Replacements at the Fv interface with a Trm112 family protein

The target is a Trm112 family protein from Archaea; the sequence shown may be one domain of it: MCKLKYRLMDILACPMCRNFPLRLIVFSRDSRYSVKETMRCELYCSYHDGLIEQLKETNCKECYSFEITDGLLICQRCGRWYAIIDEIPIMLPDNFRDRKREREFVERWGDKIPPEILKTLSME

The starting antibody Fv has two chains, VH and VL, each numbered sequentially from its first residue: VH: QVQLQQSRAELARPGASVKMSCKASGYEEEKYRIQWVKQRPGQALEWIGYIWPFVDFKKNNQKFKDKATLTADKSSSTAYMQLSSLTSDDSAVYYCARNHSERDYWGQGTTLTVSS VL: DIVLTQSPAILSVTPGDSVSLSCRASQSVRKSLHWYQQRSHESPRLLITYITKLASGIPSRFSGNGSGTDFTLNINSVETEDFGMYFCQQSFKTPKTFGGGTKLEIK

Folding the sequences together gives this model.
Amino acid sequence: MCKLKYRLMDILACPMCRNFPLRLIVFSRDSRYSVKETMRCELYCSYHDGLIEQLKETNCKECYSFEITDGLLICQRCGRWYAIIDEIPIMLPDNFRDRKREREFVERWGDKIPPEILKTLSME
Amino acid sequence: QVQLQQSRAELARPGASVKMSCKASGYEEEKYRIQWVKQRPGQALEWIGYIWPFVDFKKNNQKFKDKATLTADKSSSTAYMQLSSLTSDDSAVYYCARNHSERDYWGQGTTLTVSS
Amino acid sequence: DIVLTQSPAILSVTPGDSVSLSCRASQSVRKSLHWYQQRSHESPRLLITYITKLASGIPSRFSGNGSGTDFTLNINSVETEDFGMYFCQQSFKTPKTFGGGTKLEIK
Repeated sequence: MCKLKYRLMDILACPMCRNFPLRLIVFSRDSRYSVKETMRCELYCSYHDGLIEQLKETNCKECYSFEITDGLLICQRCGRWYAIIDEIPIMLPDNFRDRKREREFVERWGDKIPPEILKTLSME
Repeated sequence: QVQLQQSRAELARPGASVKMSCKASGYEEEKYRIQWVKQRPGQALEWIGYIWPFVDFKKNNQKFKDKATLTADKSSSTAYMQLSSLTSDDSAVYYCARNHSERDYWGQGTTLTVSS
Repeated sequence: DIVLTQSPAILSVTPGDSVSLSCRASQSVRKSLHWYQQRSHESPRLLITYITKLASGIPSRFSGNGSGTDFTLNINSVETEDFGMYFCQQSFKTPKTFGGGTKLEIK
């Protein structure tokens, strides 16, 4: 399995409503030495949080030096959220969501989760 | 500046109950949890649990499930911990704390002495 | 429960020395490892969060490193206010647990 790069957000959409791009919040990432080759995003740069057509420059060499381990993906259309756990985005439709795993994730990262997302959670 | 002010020292007899408080003052975001921690003299800290009023949730360390009851009053920004069926093992300093990203806020501690 | 084992239990140093304190977890806590300082008769104070992140207001002579199960707190050029107890704490799995501590004392 490939390491999770910011560029992956350029192709991820909400599994329920298909909205693109998803908002990324990084809770933890690893740093690496510079990589030799990078690929600029086509539509959306999650590292600079902007559409490629609106960005003058992108620091893709710095971006590629990071690997995302844990974080949060948010659909700004429907408000659904999806965890990134151990470099894996858990992009499941509603009927396959694991509430126990999600509760543990929220307990672990709650201090970094935005209040608007916390308000939508059921911790029972 | 956030401050956590804990209630005064308590002296209790075995078998009694005590309820201590932790009041937050100053500017703060309501989303953060209040943790409770026990420290016996010369010993490591023990996590008792937390109360998370923002999402109406609380969690106890299983070790303290029947010992400590955590509650909160949002209107007064005060968290409470009740310790029941006291024994000498409950004699300790009890801290409340609030974690905020790269910053912690700790109360000054409440000393509980249980003596016969 | 995840057990955190700190070593050494006591570390005697002269101001100006550089030291390293060890924390070993009984299972991986990923990056959810934090360091606290507790001076005599004071509340704990957060030094380092998520292995390497310096807490607000903490001097840069403190640093942390490690991964998974093995973690180190470094104090570069110990100052007199640094003497006291140091605890590691994991927040990866409930119940949260603390190490037994390392006492940093003047030689």

Structures and binding effects alike are computed with a model, and nothing reported here has been measured.

Trial 1 makes one replacement, R33Q in CDR-H1 of VH, in the parent sequence, meaning the best design at that point. The side chain of VH Arg33 hydrogen-bonds to the backbone of the target's Glu107 and forms a salt bridge with the target's Asp111. As a variant of the parent sequence, R33Q is predicted to be a much weaker binder of the target, so the parent stays. The modelled complex is too uncertain for new contacts to be read. Gln is polar but uncharged, so a likely reason is the loss of positive charge beside acidic residues.

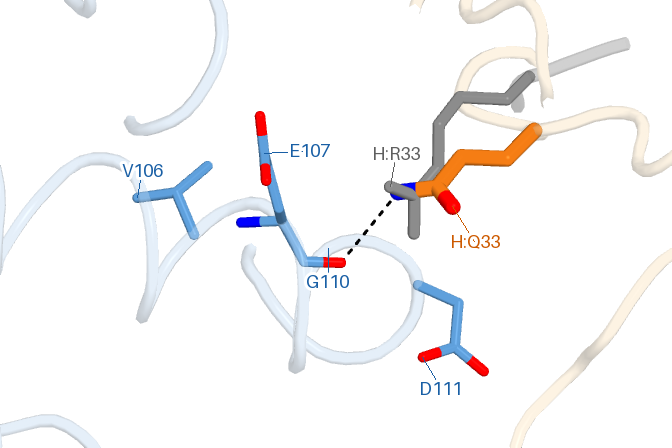
Close-up of VH R33Q, with the old side chain in gray, the new one in orange and the target's Val106, Glu107, Gly110 and Asp111 in blue. Each close-up shows one of several predicted models, with close polar atoms joined by dashes; the text goes by what most predictions agree on, which may be fewer bonds.

Trial 2 combines Y32S (CDR-H1), Y50F and F54Y (both CDR-H2) in VH with F92Y (CDR-L3) in VL. In the parent sequence, VH Tyr32 packs against the target's Asp111, VH Tyr50 grazes Glu107, and VH Phe54 covers Pro115, Leu118 and Lys119. VL Phe92 packs on Arg108 and hydrogen-bonds to it through its own backbone. Relative to the parent sequence, the four replacements seem to leave predicted complex formation about unaffected, and the parent is kept. Ser32 and Phe50 make no steady contact. Tyr54 still packs on Leu118 and Lys119 and adds hydrogen bonds, while Tyr92 keeps both interactions of Phe92. Those retained contacts may offset the losses.

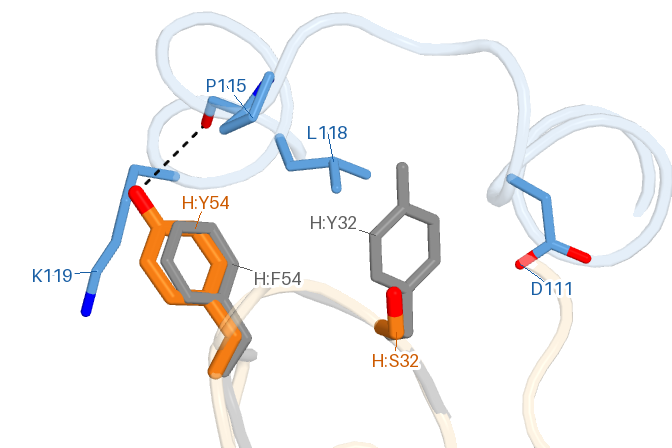
Close-up of VH F54Y and Y32S with the target's Asp111, Pro115, Leu118 and Lys119.

Trial 3 combines R33H, F54L and F57L in VH with S32E in CDR-L1 of VL. VH Arg33 and Phe54 have the contacts already described; VH Phe57, in CDR-H2, packs on the target's Glu107 and Met123, and VL Ser32 has no steady contact. For the binder carrying all four, association with the target is predicted to be strongly disfavored relative to the parent sequence, which remains in place. No reliable contacts emerge for the new residues. His is usually less positively charged than Arg, which may contribute, but the trial cannot separate the four effects.

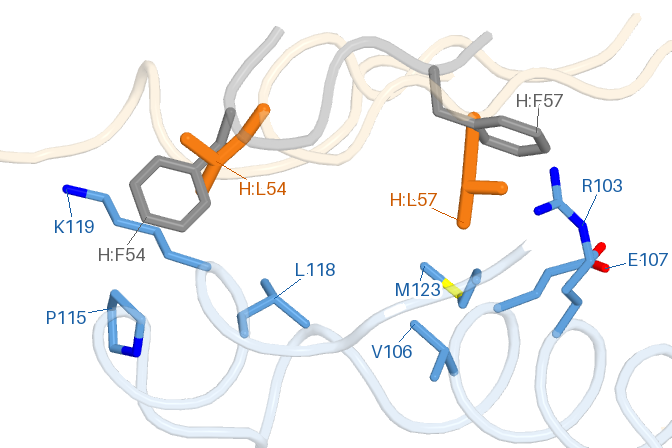
Close-up of VH F54L and F57L with the target's Arg103, Val106, Glu107, Pro115, Leu118, Lys119 and Met123.

Trial 4 makes the single replacement R30F in CDR-L1 of VL. Arg30 forms salt bridges with the target's Asp70 and Asp86 and packs on Asp86. As a variant of the parent sequence, R30F is predicted to be a much weaker binder of the target, and the parent is unchanged. The pose of the variant is not dependable enough to show what Phe30 touches. Phe cannot offer a positive charge to the two aspartates, which plausibly accounts for the drop.

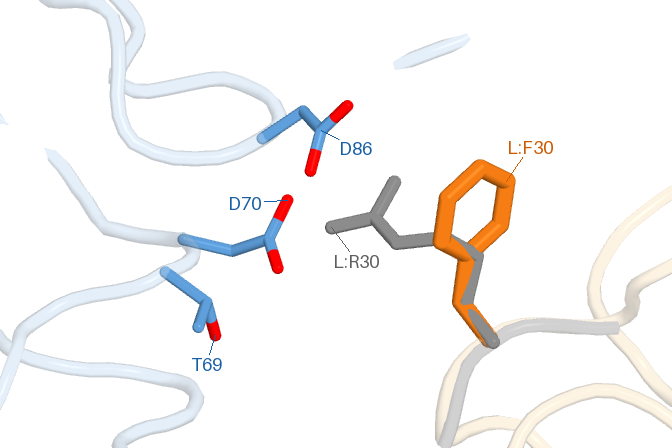
Close-up of VL R30F, the variant laid onto the earlier design's pose, with the target's Thr69, Asp70 and Asp86.

Trial 5 makes the single replacement T94W in CDR-L3 of VL. Thr94 has only marginal contact with the target's Glu107. Relative to the parent sequence, T94W seems to disfavor predicted complex formation strongly, so the parent carries on. The model gives no trustworthy placement for Trp94. Trp is far larger than Thr, and crowding at a close-fitting spot is a reasonable inference.

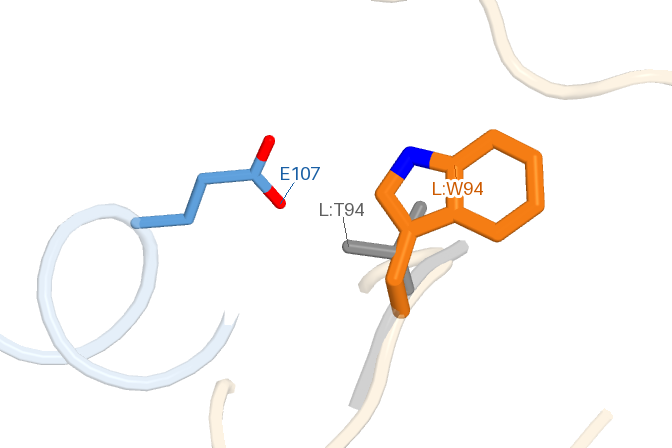
Close-up of VL T94W with the target's Glu107.

Trial 6 makes the single replacement F57M in CDR-H2 of VH. Phe57 packs on the target's Glu107 and Met123. For the binder carrying F57M, association with the target is predicted to be about on par with the parent sequence, which is retained. Met57 packs on Val106 and Glu107 instead. Elsewhere, VH Lys31 loses its hydrogen bond to the backbone of Ile113 and its packing on Leu118, and VH Tyr32 no longer packs on Asp111. Met is also sizeable and apolar, which may be why the exchange is tolerated.

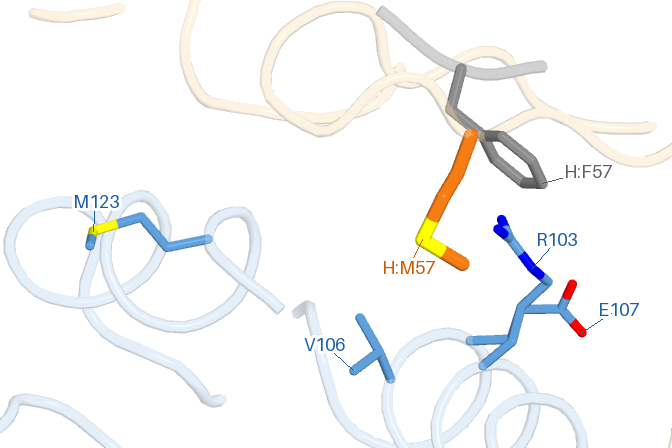
Close-up of VH F57M with the target's Arg103, Val106, Glu107 and Met123.

Trial 7 combines K31G (CDR-H1), Y50L and F57L (CDR-H2) and S101A (CDR-H3), all in VH. The side chain of Lys31 hydrogen-bonds to the backbone of the target's Asp111 and Ile113 and packs on Pro115 and Leu118. Tyr50 grazes Glu107, Phe57 packs on Glu107 and Met123, and Ser101 has no steady contact. As a variant of the parent sequence, this combination is predicted to be a much weaker binder of the target, and the parent holds. The new contacts cannot be read with confidence. Gly has no side chain to replace what Lys31 supplied, a possible factor among four.

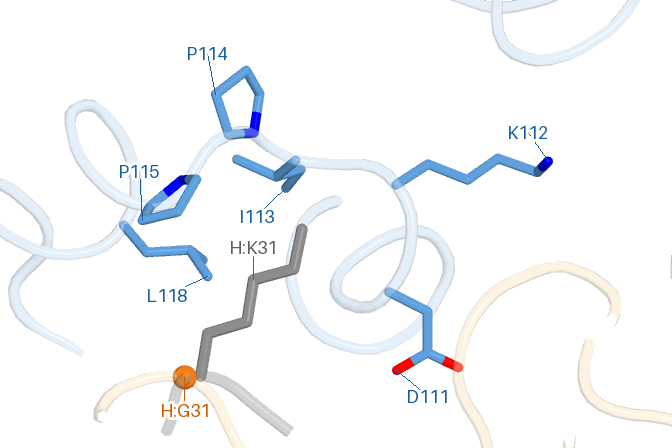
Close-up of VH K31G, the variant laid onto the earlier design's pose, with the target's Asp111, Lys112, Ile113, Pro114, Pro115 and Leu118.

Trial 8 combines K31I and S32N (CDR-L1) with F92Y (CDR-L3), all in VL. Lys31 hydrogen-bonds to the backbone of the target's Arg29 and forms a salt bridge with Asp30; Ser32 has no steady contact, and Phe92 engages Arg108 as before. Relative to the parent sequence, the trio seems to favor predicted complex formation, and it becomes the new parent. Ile31 now packs on Ser28 and Trp109, Asn32 lies at the edge of Arg108 and Trp109, and Tyr92 preserves the Arg108 contacts. An apolar side chain beside Trp109 may help, though the trial does not isolate it.

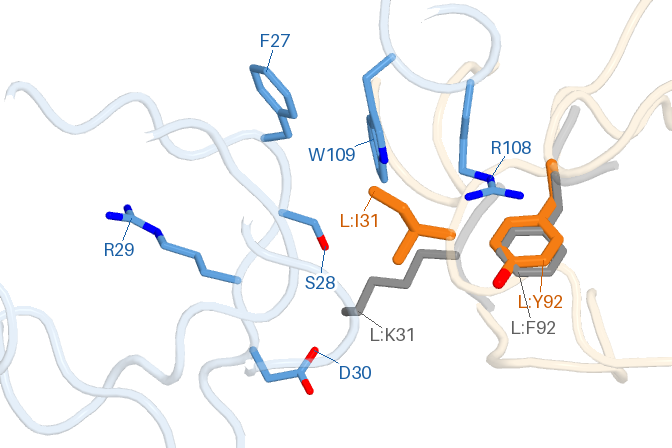
Close-up of VL K31I and F92Y with the target's Phe27, Ser28, Arg29, Asp30, Arg108 and Trp109.

Trial 9 combines I31L (CDR-L1), Y50F (CDR-L2), and S91Y and Y92I (CDR-L3), all in VL. Ile31 packs on the target's Ser28 and Trp109, Tyr50 on Trp109 and Lys112, and Tyr92 on Arg108, while Ser91 only skims Arg108. For the binder carrying these four, association with the target is predicted to be strongly disfavored relative to the parent sequence, which stays. The modelled pose is too unsettled to reveal new contacts. Bulky Tyr in place of small Ser91 may crowd the surface, but any of the four could be responsible.

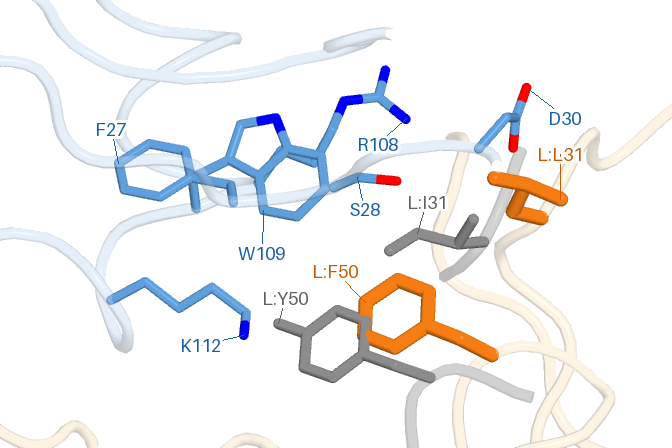
Close-up of VL Y50F and I31L with the target's Phe27, Ser28, Asp30, Arg108, Trp109 and Lys112.

Trial 10 combines K31N and F57G in VH with R30V and T94V in VL. VH Lys31 hydrogen-bonds to the backbone of the target's Ile113 and packs on Pro115 and Leu118; VH Phe57 packs on Arg103, Glu107 and Met123. VL Arg30 forms a salt bridge with Asp86, and VL Thr94 skims Glu107. As a variant of the parent sequence, the combination is predicted to be a much weaker binder of the target, and the parent is not replaced. Asn31 reaches only Leu118, Gly57 touches nothing steadily, and Val30 and Val94 have marginal contacts. VH Arg33 also loses its salt bridge with Asp111. The missing charge at VL 30 may contribute, although the effects are not separated.

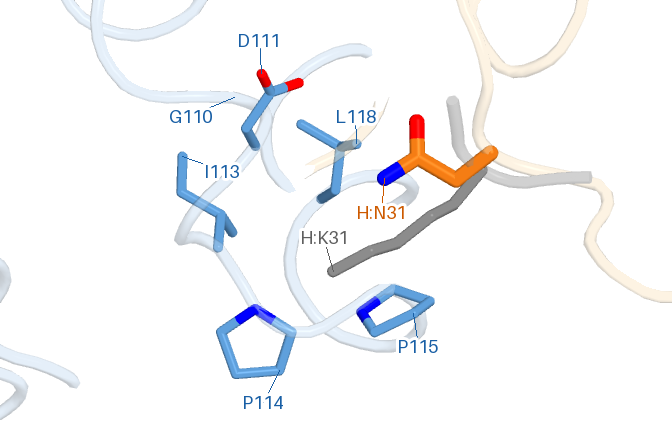
Close-up of VH K31N with the target's Gly110, Asp111, Ile113, Pro114, Pro115 and Leu118.

Trial 11 combines F54I in VH with N32I, Y50W and T94N in VL. VH Phe54 packs on the target's Pro115, Leu118 and Lys119, and VL Tyr50 on Trp109 and Lys112. VL Asn32 lightly touches Arg108 and Trp109, and VL Thr94 lightly touches Glu107. Relative to the parent sequence, the four seem to disfavor predicted complex formation strongly, leaving the parent as it was. Ile54 keeps only Lys119, yet Ile32 packs on Arg108 and Trp109, Trp50 adds Asp111, and Asn94 hydrogen-bonds to Glu107. With contacts both lost and gained, the model's contacts do not explain so large a drop.

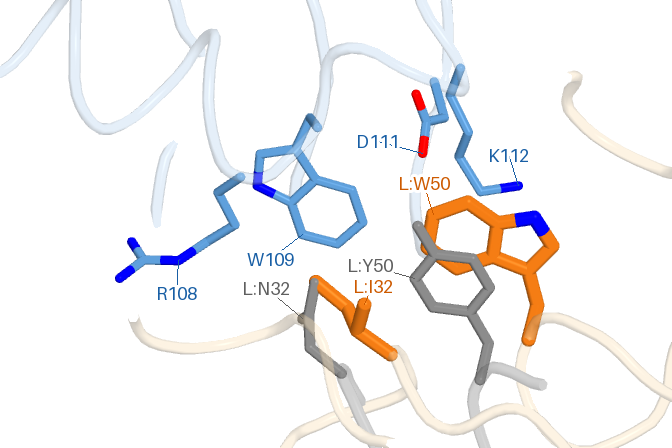
Close-up of VL Y50W and N32I with the target's Arg108, Trp109, Asp111 and Lys112.

Trial 12 combines Y50E, F54L and V55T in CDR-H2 of VH with R30P in VL. VH Tyr50 hydrogen-bonds to the target's Glu107, VH Phe54 covers Pro115, Leu118 and Lys119, VH Val55 packs on Leu118 and Met123, and VL Arg30 pairs with Asp86. For the binder carrying all four, association with the target is predicted to be strongly disfavored relative to the parent sequence, which is kept. No contacts can be assigned reliably. Glu50 would bring negative charge near Glu107, one plausible cause among several.

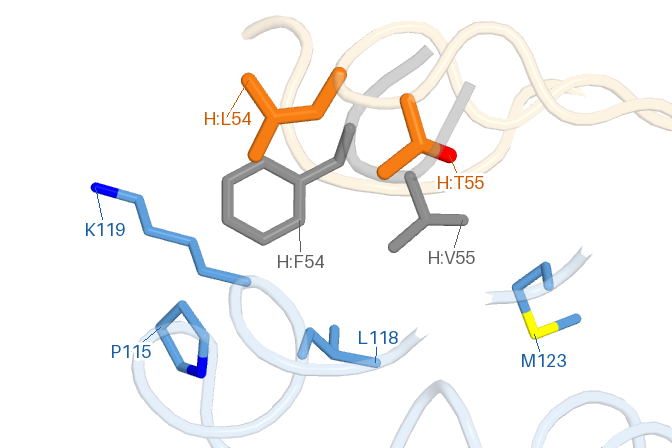
Close-up of VH F54L and V55T, the variant laid onto the earlier design's pose, with the target's Pro115, Leu118, Lys119 and Met123.

Trial 13 makes the single replacement V55F in CDR-H2 of VH. Val55 packs on the target's Leu118 and Met123. As a variant of the parent sequence, V55F is predicted to be a stronger binder of the target and becomes the new parent. Phe55 packs on Leu121 as well as Leu118 and Met123. VH Arg33 loses its salt bridge with Asp111 but packs on Gly110, and VH His100 gains packing on Asp111. The larger apolar ring probably covers more of this greasy patch.

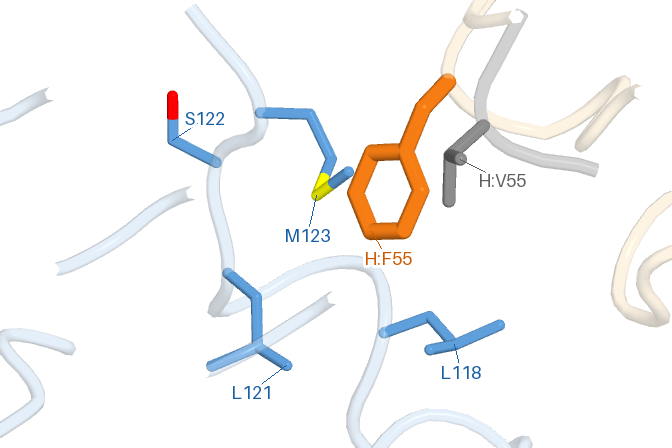
Close-up of VH V55F with the target's Leu118, Leu121, Ser122 and Met123.

Trial 14 combines K31L, F54H and F57M in VH with K96R in CDR-L3 of VL. VH Lys31 packs on the target's Pro115 and Leu118, VH Phe54 on Leu118 and Lys119, and VH Phe57 on Arg103, Glu107 and Met123; VL Lys96 has no steady contact. Relative to the parent sequence, the group seems to favor predicted complex formation, and it is carried forward as the parent. Leu31 packs on Pro115, Leu118 and Lys119. The side chain of His54 hydrogen-bonds to the backbone of Leu118 and packs on Lys119, Met57 packs on Arg103, and Arg96 grazes Glu107. VH Glu28 also gains a salt bridge with Lys119. Apolar Leu31 suits Pro115 and Leu118, but the gain belongs to the group.

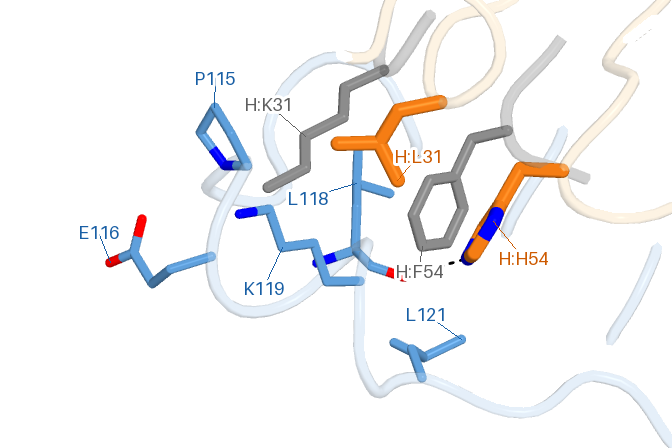
Close-up of VH K31L and F54H with the target's Pro115, Glu116, Leu118, Lys119 and Leu121.

Trial 15 combines N99H, E102R and D104S, all in CDR-H3 of VH. Asn99 has a marginal contact with the target's Asp111; Glu102 and Asp104 have none that is steady. For the binder carrying the three, association with the target is predicted to be about on par with the parent sequence, which is retained. The contacts at these positions do not change, though VH Tyr32 loses packing on Leu118 and VH Ser101 loses a hydrogen bond to the backbone of Asp111. The replaced residues' slight involvement probably explains the small effect.

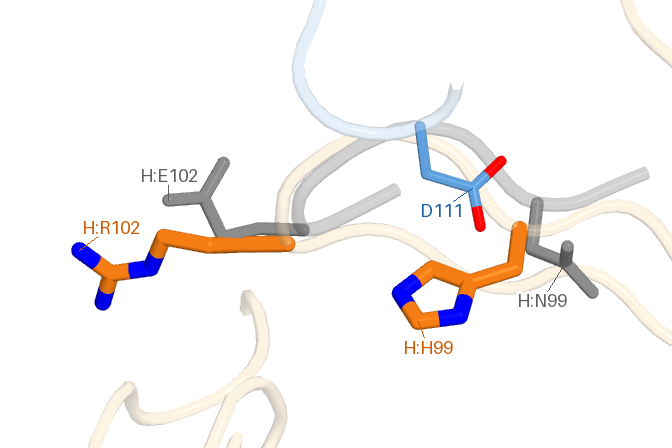
Close-up of VH N99H and E102R with the target's Asp111.

Trial 16 combines Y32W and W52Y in VH with Y92W in VL. VH Tyr32 packs on the target's Pro115 and Leu118, VH Trp52 on Val106 and Gly110, and VL Tyr92 on Arg108, with a hydrogen bond from its backbone. As a variant of the parent sequence, the combination is predicted to be a weaker binder of the target, and the parent remains. VH Trp32 makes no steady contact and Tyr52 keeps only Val106, whereas VL Trp92 holds Arg108 and adds Trp109. VH Glu28 loses its salt bridge with Lys119, and VH His54 its hydrogen bond to Leu118. The smaller ring at VH 52 may cover less surface, but its share is unknown.

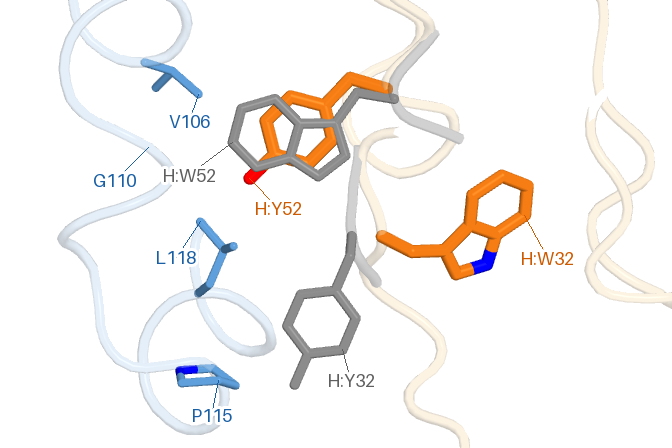
Close-up of VH W52Y and Y32W with the target's Val106, Gly110, Pro115 and Leu118.

Trial 17 combines E28W, W52M and K59Y in VH with N32K in VL. VH Glu28 forms a salt bridge with the target's Lys119, VH Trp52 packs on Val106 and Gly110, VH Lys59 packs on and forms a salt bridge with Glu107, and VL Asn32 packs on Trp109. Relative to the parent sequence, the four seem to disfavor predicted complex formation strongly, and the parent stands. The new contacts cannot be judged from so uncertain a pose. Trp28 and Tyr59 both give up charges that were paired with the target, a likely but unisolated contribution.

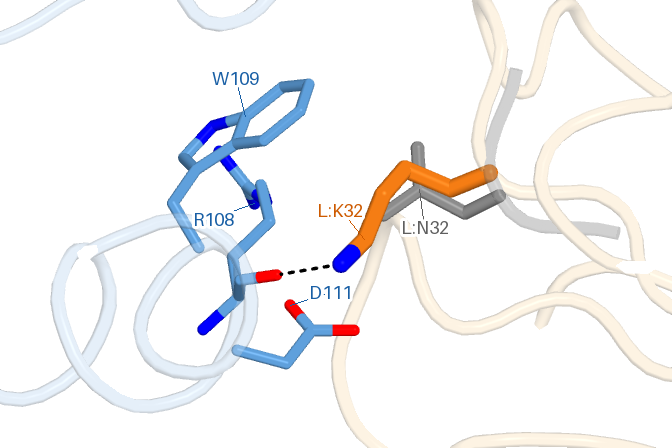
Close-up of VL N32K with the target's Arg108, Trp109 and Asp111.

The best design overall is the one from trial 14, predicted to bind far better than the starting Fv. It carries K31L, F54H, V55F and F57M in VH, and K31I, S32N, F92Y and K96R in VL: VH: QVQLQQSRAELARPGASVKMSCKASGYEEELYRIQWVKQRPGQALEWIGYIWPHFDMKKNNQKFKDKATLTADKSSSTAYMQLSSLTSDDSAVYYCARNHSERDYWGQGTTLTVSS VL: DIVLTQSPAILSVTPGDSVSLSCRASQSVRINLHWYQQRSHESPRLLITYITKLASGIPSRFSGNGSGTDFTLNINSVETEDFGMYFCQQSYKTPRTFGGGTKLEIK

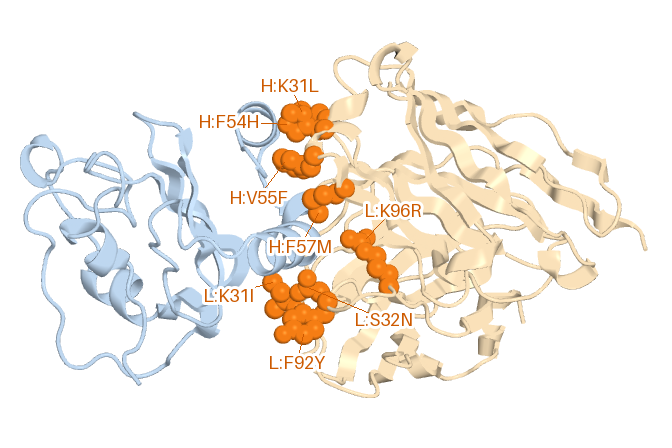
The whole final complex, with the target in pale blue, the binder in pale orange and the side chains that differ from the start as orange spheres.

The predictions favor a binder that matches charge at the edges of this site and covers its apolar patch. The clearest evidence comes from replacements tested alone. VH 55 favors a large apolar ring against the target's Leu118, Leu121 and Met123. VH 33 favors Arg over Gln, although its salt bridge with Asp111 is absent from the final model, where Arg33 still hydrogen-bonds to the backbone of Glu107. VL 30 favors Arg near Asp70 and Asp86, and Trp at VL 94 is best avoided. VH 57 accepts Phe or Met about equally.

Other preferences are less certain because replacements came together. Leu at VH 31, His at VH 54, and Ile31 and Asn32 in VL all belong to improved groups. Trp at VH 52, Lys at VH 59 and Tyr at VL 50 are sensible to keep, since every alternative tried there fell in a weaker group. At VL 92, Phe and Tyr both preserve the backbone hydrogen bond to Arg108. The predictions also advise against placing acid at VH 50 near Glu107, or removing the charges of VH Glu28 and Lys59, which pair with Lys119 and Glu107. VH 99, 102 and 104 appear tolerant and offer little leverage.